Substitutions in a minibinder against a Kocuria DsbA family oxidoreductase

The target is a DsbA family oxidoreductase from Kocuria, or possibly one domain of it.

Target sequence: MPDAPVPVLLDLWADIVCPWCYVGRVALERAISEEGLEGRVHRTLHSFELDPDAPVAGPDGGAGLPTNTEYLREKVGLSPEQIAEGEDRLRALADSLGVPYVDVRPSGSTRSLHRFLQAVQATVGHGAAAAFFATLQDGYFSGTLDIFDPVVLAEQARAVGLPAGDAALLAAEPTSPVGEKAENVVSHDIATARQIGVRGVPYLVVDRQFAAPGAQDVAAYRQLLRRFAD

Starting binder sequence: MEYDEDYFNIQVLLDFDIDPDDWDEELKELIKKLRELLEKLEKEFPGLEYKKYIDEDGKKVLYIDTSFPKDSDDFDKFMDLVFEIRDKR

This is the structural model for those sequences.
Amino acid sequence: MPDAPVPVLLDLWADIVCPWCYVGRVALERAISEEGLEGRVHRTLHSFELDPDAPVAGPDGGAGLPTNTEYLREKVGLSPEQIAEGEDRLRALADSLGVPYVDVRPSGSTRSLHRFLQAVQATVGHGAAAAFFATLQDGYFSGTLDIFDPVVLAEQARAVGLPAGDAALLAAEPTSPVGEKAENVVSHDIATARQIGVRGVPYLVVDRQFAAPGAQDVAAYRQLLRRFAD
Amino acid sequence: MEYDEDYFNIQVLLDFDIDPDDWDEELKELIKKLRELLEKLEKEFPGLEYKKYIDEDGKKVLYIDTSFPKDSDDFDKFMDLVFEIRDKR
Repeated sequence: MPDAPVPVLLDLWADIVCPWCYVGRVALERAISEEGLEGRVHRTLHSFELDPDAPVAGPDGGAGLPTNTEYLREKVGLSPEQIAEGEDRLRALADSLGVPYVDVRPSGSTRSLHRFLQAVQATVGHGAAAAFFATLQDGYFSGTLDIFDPVVLAEQARAVGLPAGDAALLAAEPTSPVGEKAENVVSHDIATARQIGVRGVPYLVVDRQFAAPGAQDVAAYRQLLRRFAD
Repeated sequence: MEYDEDYFNIQVLLDFDIDPDDWDEELKELIKKLRELLEKLEKEFPGLEYKKYIDEDGKKVLYIDTSFPKDSDDFDKFMDLVFEIRDKR
């Protein structure tokens, strides 16, 4: 066998609508870059749903869904003051990282996006999956992509190399063999999260052994990753 | 899940093929040093976990859930001990 460097295994449970997953991803990507690990990490994205019972988008996509504020108030029971405080903190973090963070975002079922993600990861590869998820996170938090529109999901999946036939089936026929295969991976990732005690996202595991729950800043991720760079 | 600006949390699971009764003195000393470090951290961060159990496969497992100040030497000491233990388990 060639003497290639052993990859650093990163397993990340995340949900697209989670703002801590967004700021955590940006911080993690910078830590990977600043530690010189881009070519040495093997990142697996695992599906997780913050709310498995969230409303499923209709034909209007995100426009027909409750906003993040309505969702937090009505489903989670947060006061307007609690919502504002949390959003202000997240906006300040996003600003410090130089990424957008829009005030109003739709909240709904992310299951369809997770099926696309797992199909991309299995069929195209882990780099494509990371790019797919990052593009949709960036689009969701900048307000430039409707992540609840299956046409948008199919377009972004094709953009990272998913065959057009698979993308069409995932968009229109989630009960097809392509859709069911992806669904089984999503369900397995969620079951694994429960088995290992993941109660929230983001959840990072390094080398299948070292878990860092929750979003960390760039410096903390760098400190962790340095232990694997040498 | 939000982060803590001053601390970060690490969870580690170490499974052992070697029965604890058969650990050599070097491995026993590493485990002792790890326990002492975790006891120090527990005084600063109540609620840390350090559990021993048998998993579904019959392996002896050590589960650690601990936190560190973000600029602390204790994280690097912890990682050194865990890597050395991992190499000997």

All structures and binding effects here are computed rather than measured, and may be mistaken.

Trial 1 changes the binder's E to G at position 2 and N to Q at position 9, and the variant outperforms the starting design in silico. E2, in the N-terminal loop, lies against target W20 and forms a salt bridge with target R89, whereas G2 only grazes target G214 and A215. On the binder's first strand, Q9 rests on target P213 as N9 does. The salt bridge appears dispensable, but the contacts do not explain the gain. Both substitutions enter the baseline, the best design so far.

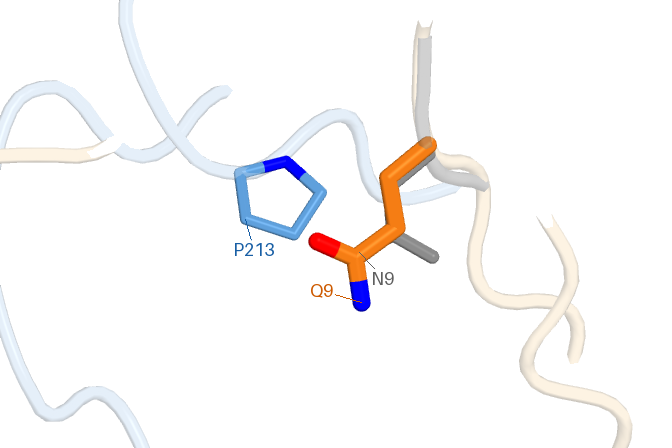
N to Q at position 9 beside target P213, with the old side chain in gray, the new one in orange and the target in blue. In every panel, a dashed line is a polar contact in that particular model; only those that persist from model to model count as bonds in the text.

In trial 2, Q to W at position 11 and L to H at position 13 rank far lower than the baseline. Both strand positions keep their backbone-to-backbone hydrogen bonds, to target A211 and Q209 respectively. However, W11 leans on A211 and loses the glutamine's hydrogen bond to target Y203 and its contact with P213, while H13 loses a further bond to Q209. Backbone pairing alone seems insufficient, though either side chain could be responsible.

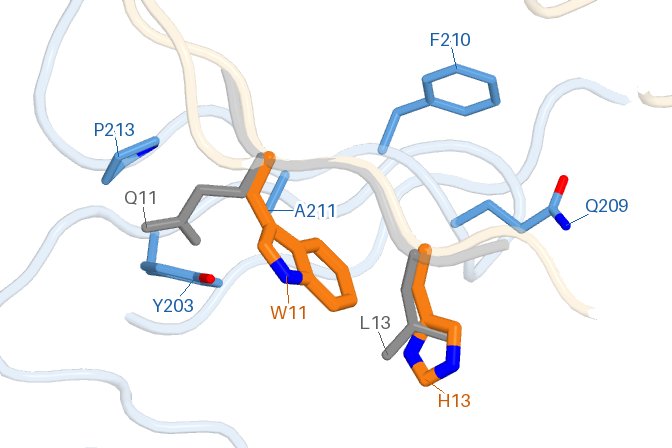
Q to W at position 11 and L to H at position 13, with target Y203, Q209, F210, A211 and P213.

Trial 3 combines F to H at position 75 with F to Y at position 83 and underperforms by a wide margin in silico. In the baseline's second helix, F75 covers target Q223, L224 and R227, and F83 covers target F210, R227 and F228. The variant cannot be placed reliably on the target. Both new rings are more polar, which may suit this largely hydrophobic surface poorly.

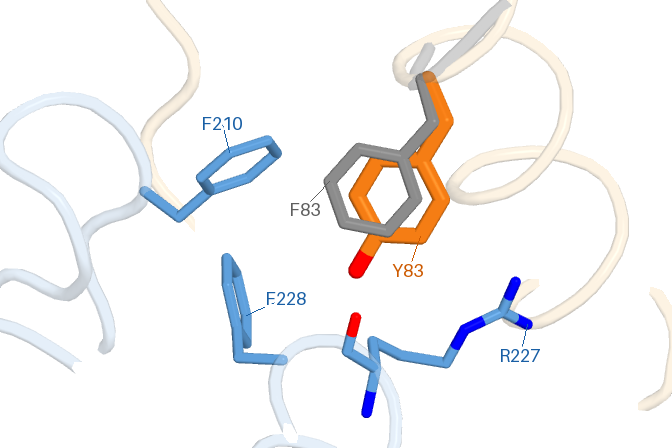
F to Y at position 83, overlaid on the baseline pose near target F210, R227 and F228.

With F to M at position 8 and R to Q at position 89, trial 4 ranks about level with the baseline. M8 meets target A220 and Q223 just as F8 does, suggesting that a flexible nonpolar chain can replace the ring at this strand position. At the binder's C-terminus, R89 only brushes target Q209, and Q89 makes no lasting contact. The baseline is unchanged.

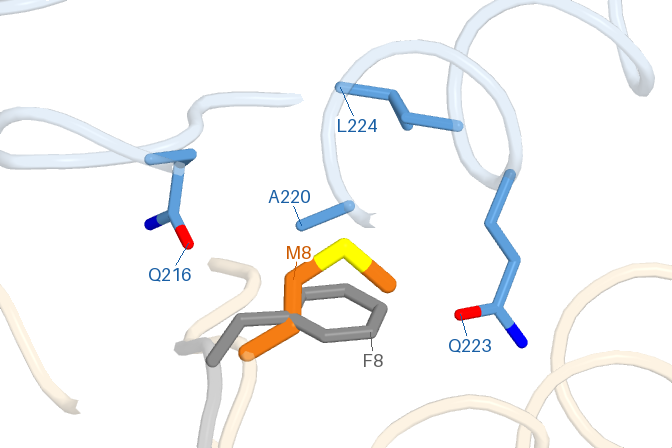
F to M at position 8, with target Q216, A220, Q223 and L224.

Trial 5, E to K at position 5 and L to R at position 14, ranks much lower. The binder's loop residue E5 has a glancing contact with target R89 that K5 lacks. On the strand, L14 skims target Q209, and R14 skims both R208 and Q209. Binder L13 trades a hydrogen bond to Q209 for packing against target V205 and Q209, and binder F83 loses target R227. Adding positive charge near target arginines is a plausible cause.

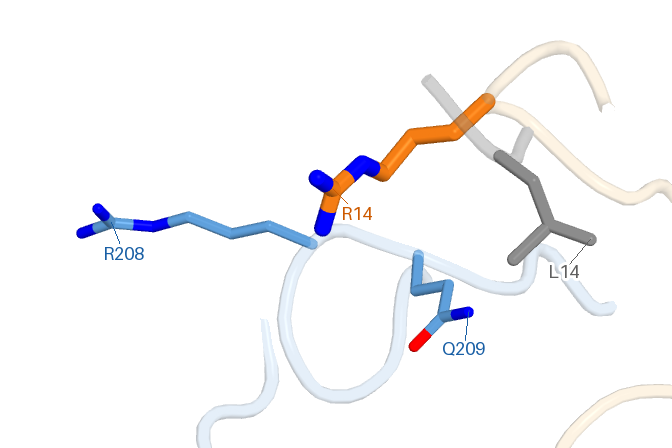
L to R at position 14, next to target R208 and Q209.

Trial 6 introduces Y to R at position 3 and D to G at position 80, and the result strongly underperforms in silico. Binder Y3 nestles among target W20, R89, L93 and Q216, while binder D80 forms a salt bridge with target R227. No dependable pose emerges for the variant. R3 would bring a like charge toward target R89, and G80 removes the acid and may loosen the helix, so either could contribute.

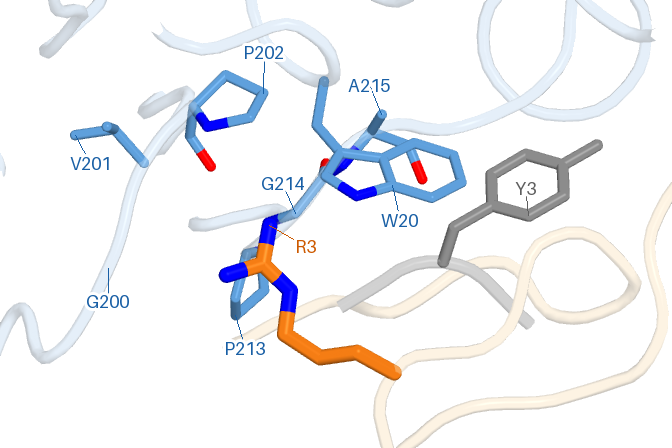
Y to R at position 3, overlaid on the baseline pose with target residues including W20, P213, G214 and A215.

In trial 7, F to Y at position 75 and M to K at position 79 also rank far lower. Binder F75 sits against target Q223, L224 and R227, and M79, one helical turn along, against target F210, R227 and F228. The variant's placement is too uncertain to assign contacts. A lysine between aromatic rings and an arginine is probably costly, and the tyrosine hydroxyl may add to the penalty.

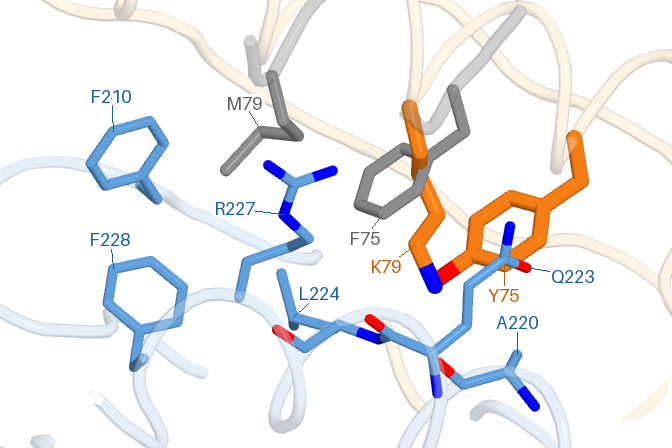
F to Y at position 75 and M to K at position 79, overlaid on the baseline pose near target F210, Q223, L224, R227 and F228.

Trial 8 pairs I to L at position 10 with R to Q at position 89 and ranks higher than the baseline. The strand side chain switches from target L224 to target F210, and binder F8 loses its contact with target Q223. Binder Q89 again gives up the arginine's faint contact with target Q209. Because that substitution accompanies no gain in trial 4, L10 is the likelier contributor, perhaps because branching farther from the backbone fits the F210 ring better. Both substitutions are carried forward.

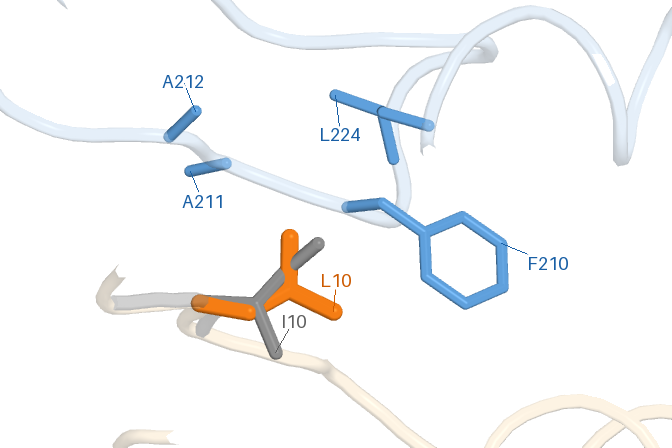
I to L at position 10, with target F210, A211, A212 and L224.

Trial 9, D to E at position 57 and S to T at position 72, leaves the ranking essentially unchanged. Neither loop position engages the target steadily before or after these conservative substitutions. Binder M1 gains a backbone hydrogen bond with target A215, without evident benefit, and the pair is not kept.

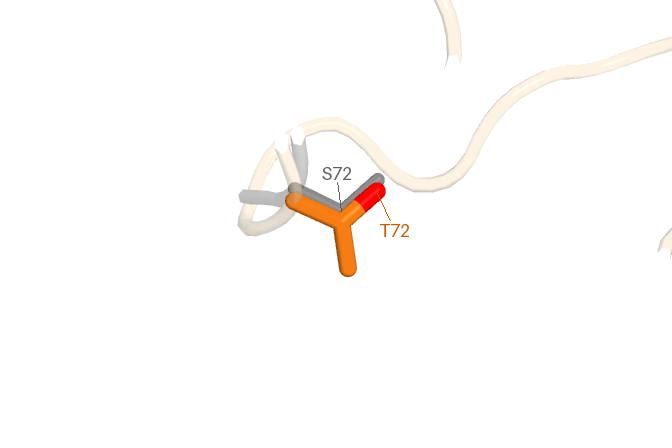
S to T at position 72, with no target residue near enough to show.

The variant in trial 10, with L to A at position 27 and F to M at position 83, underperforms in silico. Binder M83 still reaches target F210 and F228 but loses R227. Binder L10 also loses F210, and L13 a hydrogen bond to target Q209. New contacts, including a salt bridge from binder R86 to target D207, do not compensate. Position 27, in the first helix, has no stable target contact in either form, so the cost may come from poorer packing within the binder or from the missing ring at 83.

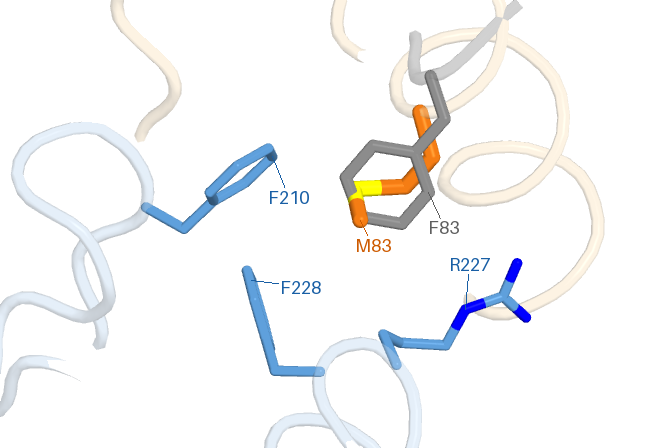
F to M at position 83, facing target F210, R227 and F228.

In trial 11, M to G at position 1 and D to R at position 15 rank on a par with the baseline. Binder M1 lies against target G200, P213 and G214 and pairs its backbone with V201. G1 replaces all of this with a backbone hydrogen bond to target A215, so the methionine appears less important than its contacts imply. Neither residue at strand position 15 holds a target contact. The variant is not adopted.

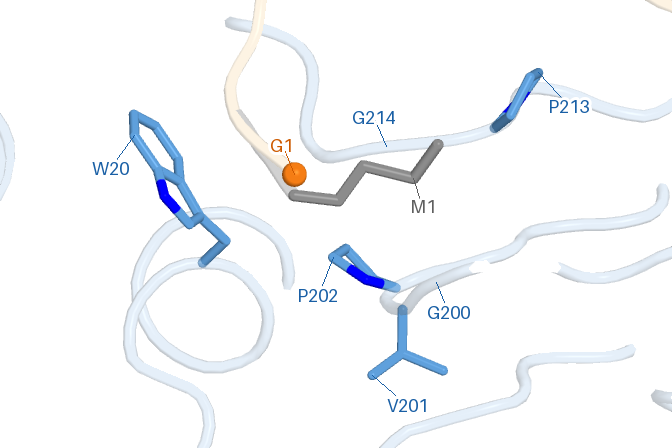
M to G at position 1, with target W20, G200, V201, P202, P213 and G214.

Trial 12 makes Y to D at position 3 and Q to E at position 11, and ranks far lower. Binder Y3 spans target W20, L93, A215, Q216 and D217, whereas D3 holds none of them, and binder M1 and L10 also lose packing. E11 preserves the glutamine's contacts with target Y203, A211 and P213. This points toward the lost aromatic ring, although a penalty for the charge on E11 cannot be excluded.

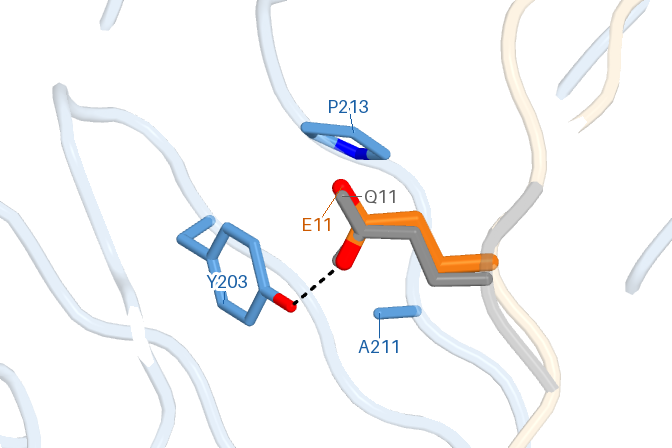
Q to E at position 11, with target Y203, A211 and P213.

Trial 13, V to I at position 12 and D to E at position 80, underperforms sharply in silico. On the binder's strand, I12 touches target F210 as V12 does. On the helix, E80 loses the aspartate's salt bridge and scarcely reaches target R227. The longer acid may misplace its charge, though the extra bulk of isoleucine could also matter.

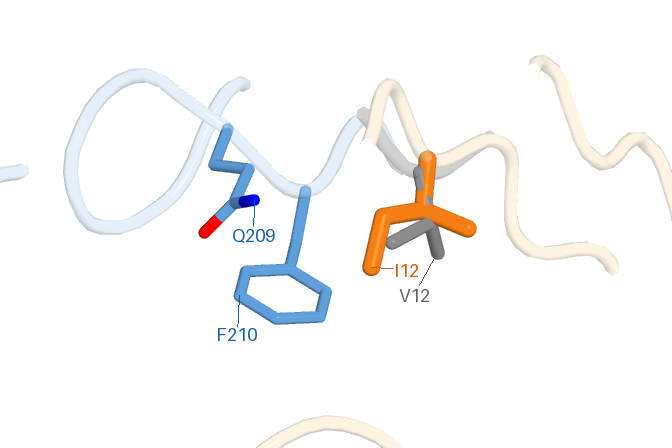
V to I at position 12, beside target Q209 and F210.

In trial 14, D to E at position 76 and F to W at position 83 rank much lower. Both helix positions keep their partners: E76 bonds to target R227, and W83 covers target F210, R227 and F228. Elsewhere, binder L10 loses F210, F75 loses R227, and L13 loses a hydrogen bond to target Q209, while binder Y3 and R86 gain contacts with target R89 and D207, respectively. The larger side chains may hold their own places at their neighbors' expense.

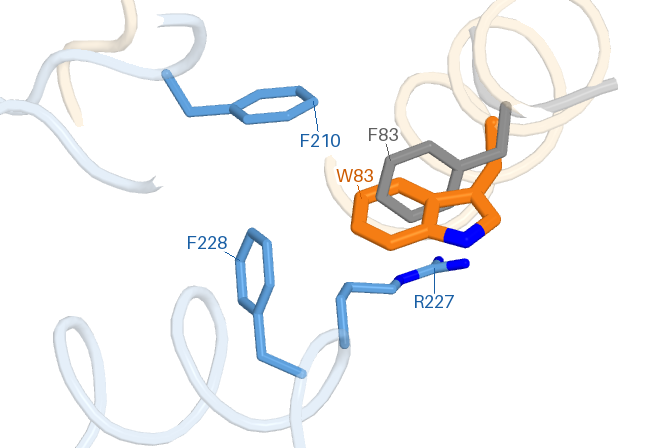
F to W at position 83, with target F210, R227 and F228.

Trial 15 brings G to A at position 2 and K to R at position 70, and roughly matches the baseline in silico. Binder A2 settles against target W20, which G2 only grazes. Binder R70 retains the lysine's salt bridge to target D217 and adds contact with A220, and binder L10 picks up target L224. Both loops seem to accept the added bulk without profiting from it, and neither substitution is kept.

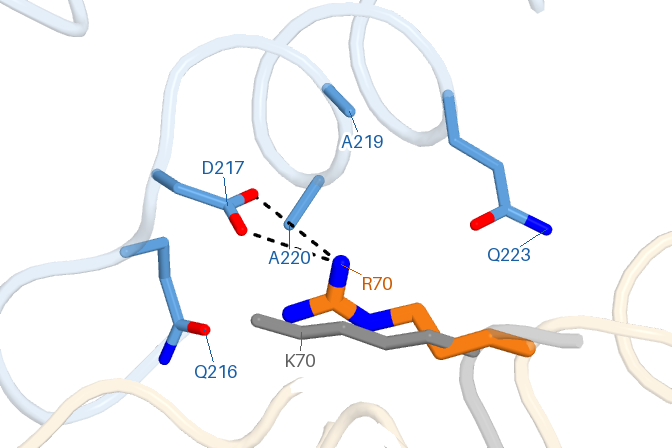
K to R at position 70, with target Q216, D217, A219, A220 and Q223.

With L to V at position 10 and D to Q at position 80, trial 16 ranks far lower. In the baseline, L10 meets target F210 and D80 pairs with target R227, but the variant yields no trustworthy pose. Valine may be too short to reach the ring, and neutral glutamine cannot form a salt bridge. The two effects are not separated.

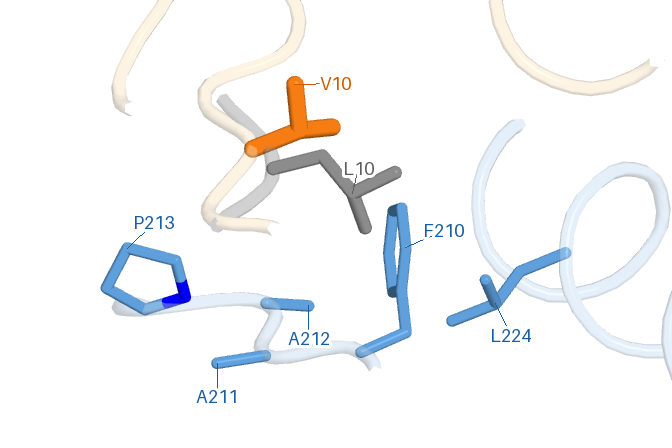
L to V at position 10, with target F210, A211, A212, P213 and L224.

Trial 17, M to G at position 1 and Q to I at position 11, ranks about the same as the baseline and is not retained. Binder G1 exchanges the methionine's packing and backbone bond for light contact with target W20, G214 and A215. Binder I11 loses the hydrogen bond to target Y203 but keeps the backbone pairing with A211 and the packing against P213. The Y203 bond therefore appears optional, and its loss is unlikely to explain trial 2 alone.

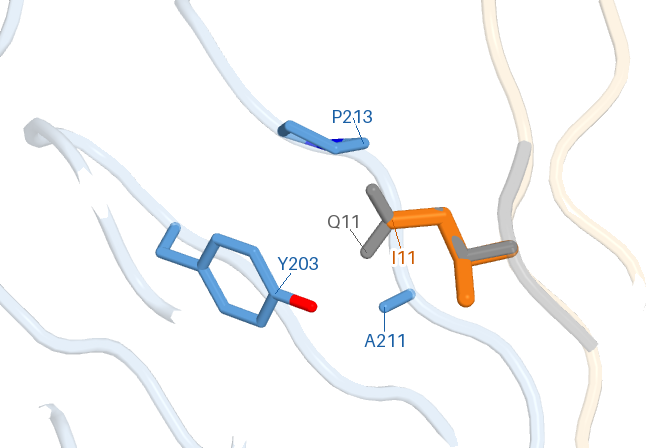
Q to I at position 11, with target Y203, A211 and P213.

The best design overall is that of trial 8, which ranks far higher than the start. It carries E to G at position 2, N to Q at position 9, I to L at position 10 and R to Q at position 89, and its interface is predicted with confidence.

Final binder sequence: MGYDEDYFQLQVLLDFDIDPDDWDEELKELIKKLRELLEKLEKEFPGLEYKKYIDEDGKKVLYIDTSFPKDSDDFDKFMDLVFEIRDKQ

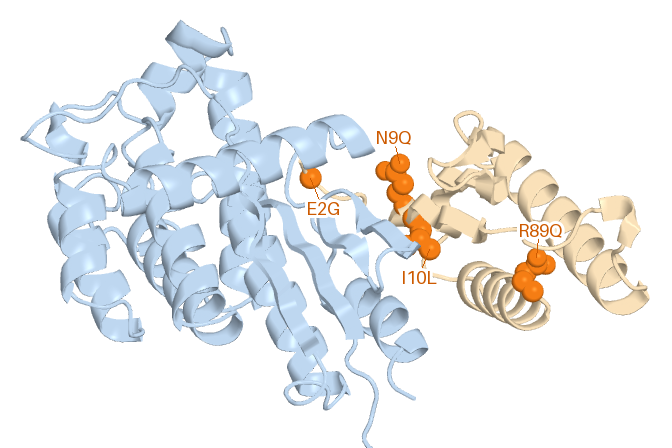
The final complex, with the target in pale blue, the binder in pale orange and side chains that differ from the start as orange spheres.

The predictions favor a binder whose strand pairs with the backbone of target Q209 and A211 and whose nonpolar side chains surround target F210 and the nearby helix bearing L224 and F228. Since substitutions are tested in pairs, preferences at single positions remain inferences. On the binder's strand, the favored set is L10, V12 and L13, with glutamine or isoleucine at 11 lying against target P213. On its helix, F75, M79, V82 and F83 supply the hydrophobic face, and the short acids D76 and D80 engage target R227. In its loops, aromatic Y3 covers target W20 and L93, lysine or arginine at 70 pairs with target D217, and a small residue suits position 2.

Binder positions 1, 8, 15, 57, 72 and 89 appear tolerant of the replacements tried. The predictions disfavor variants with polar or charged groups on the helix's hydrophobic face, a charged residue at 3, tryptophan at 11 with histidine at 13, or added positive charge near target R89 and R208. Every variant that replaces binder D80 or F83 ranks lower, even with a close chemical relative, so size and shape appear to matter there as well as chemical class.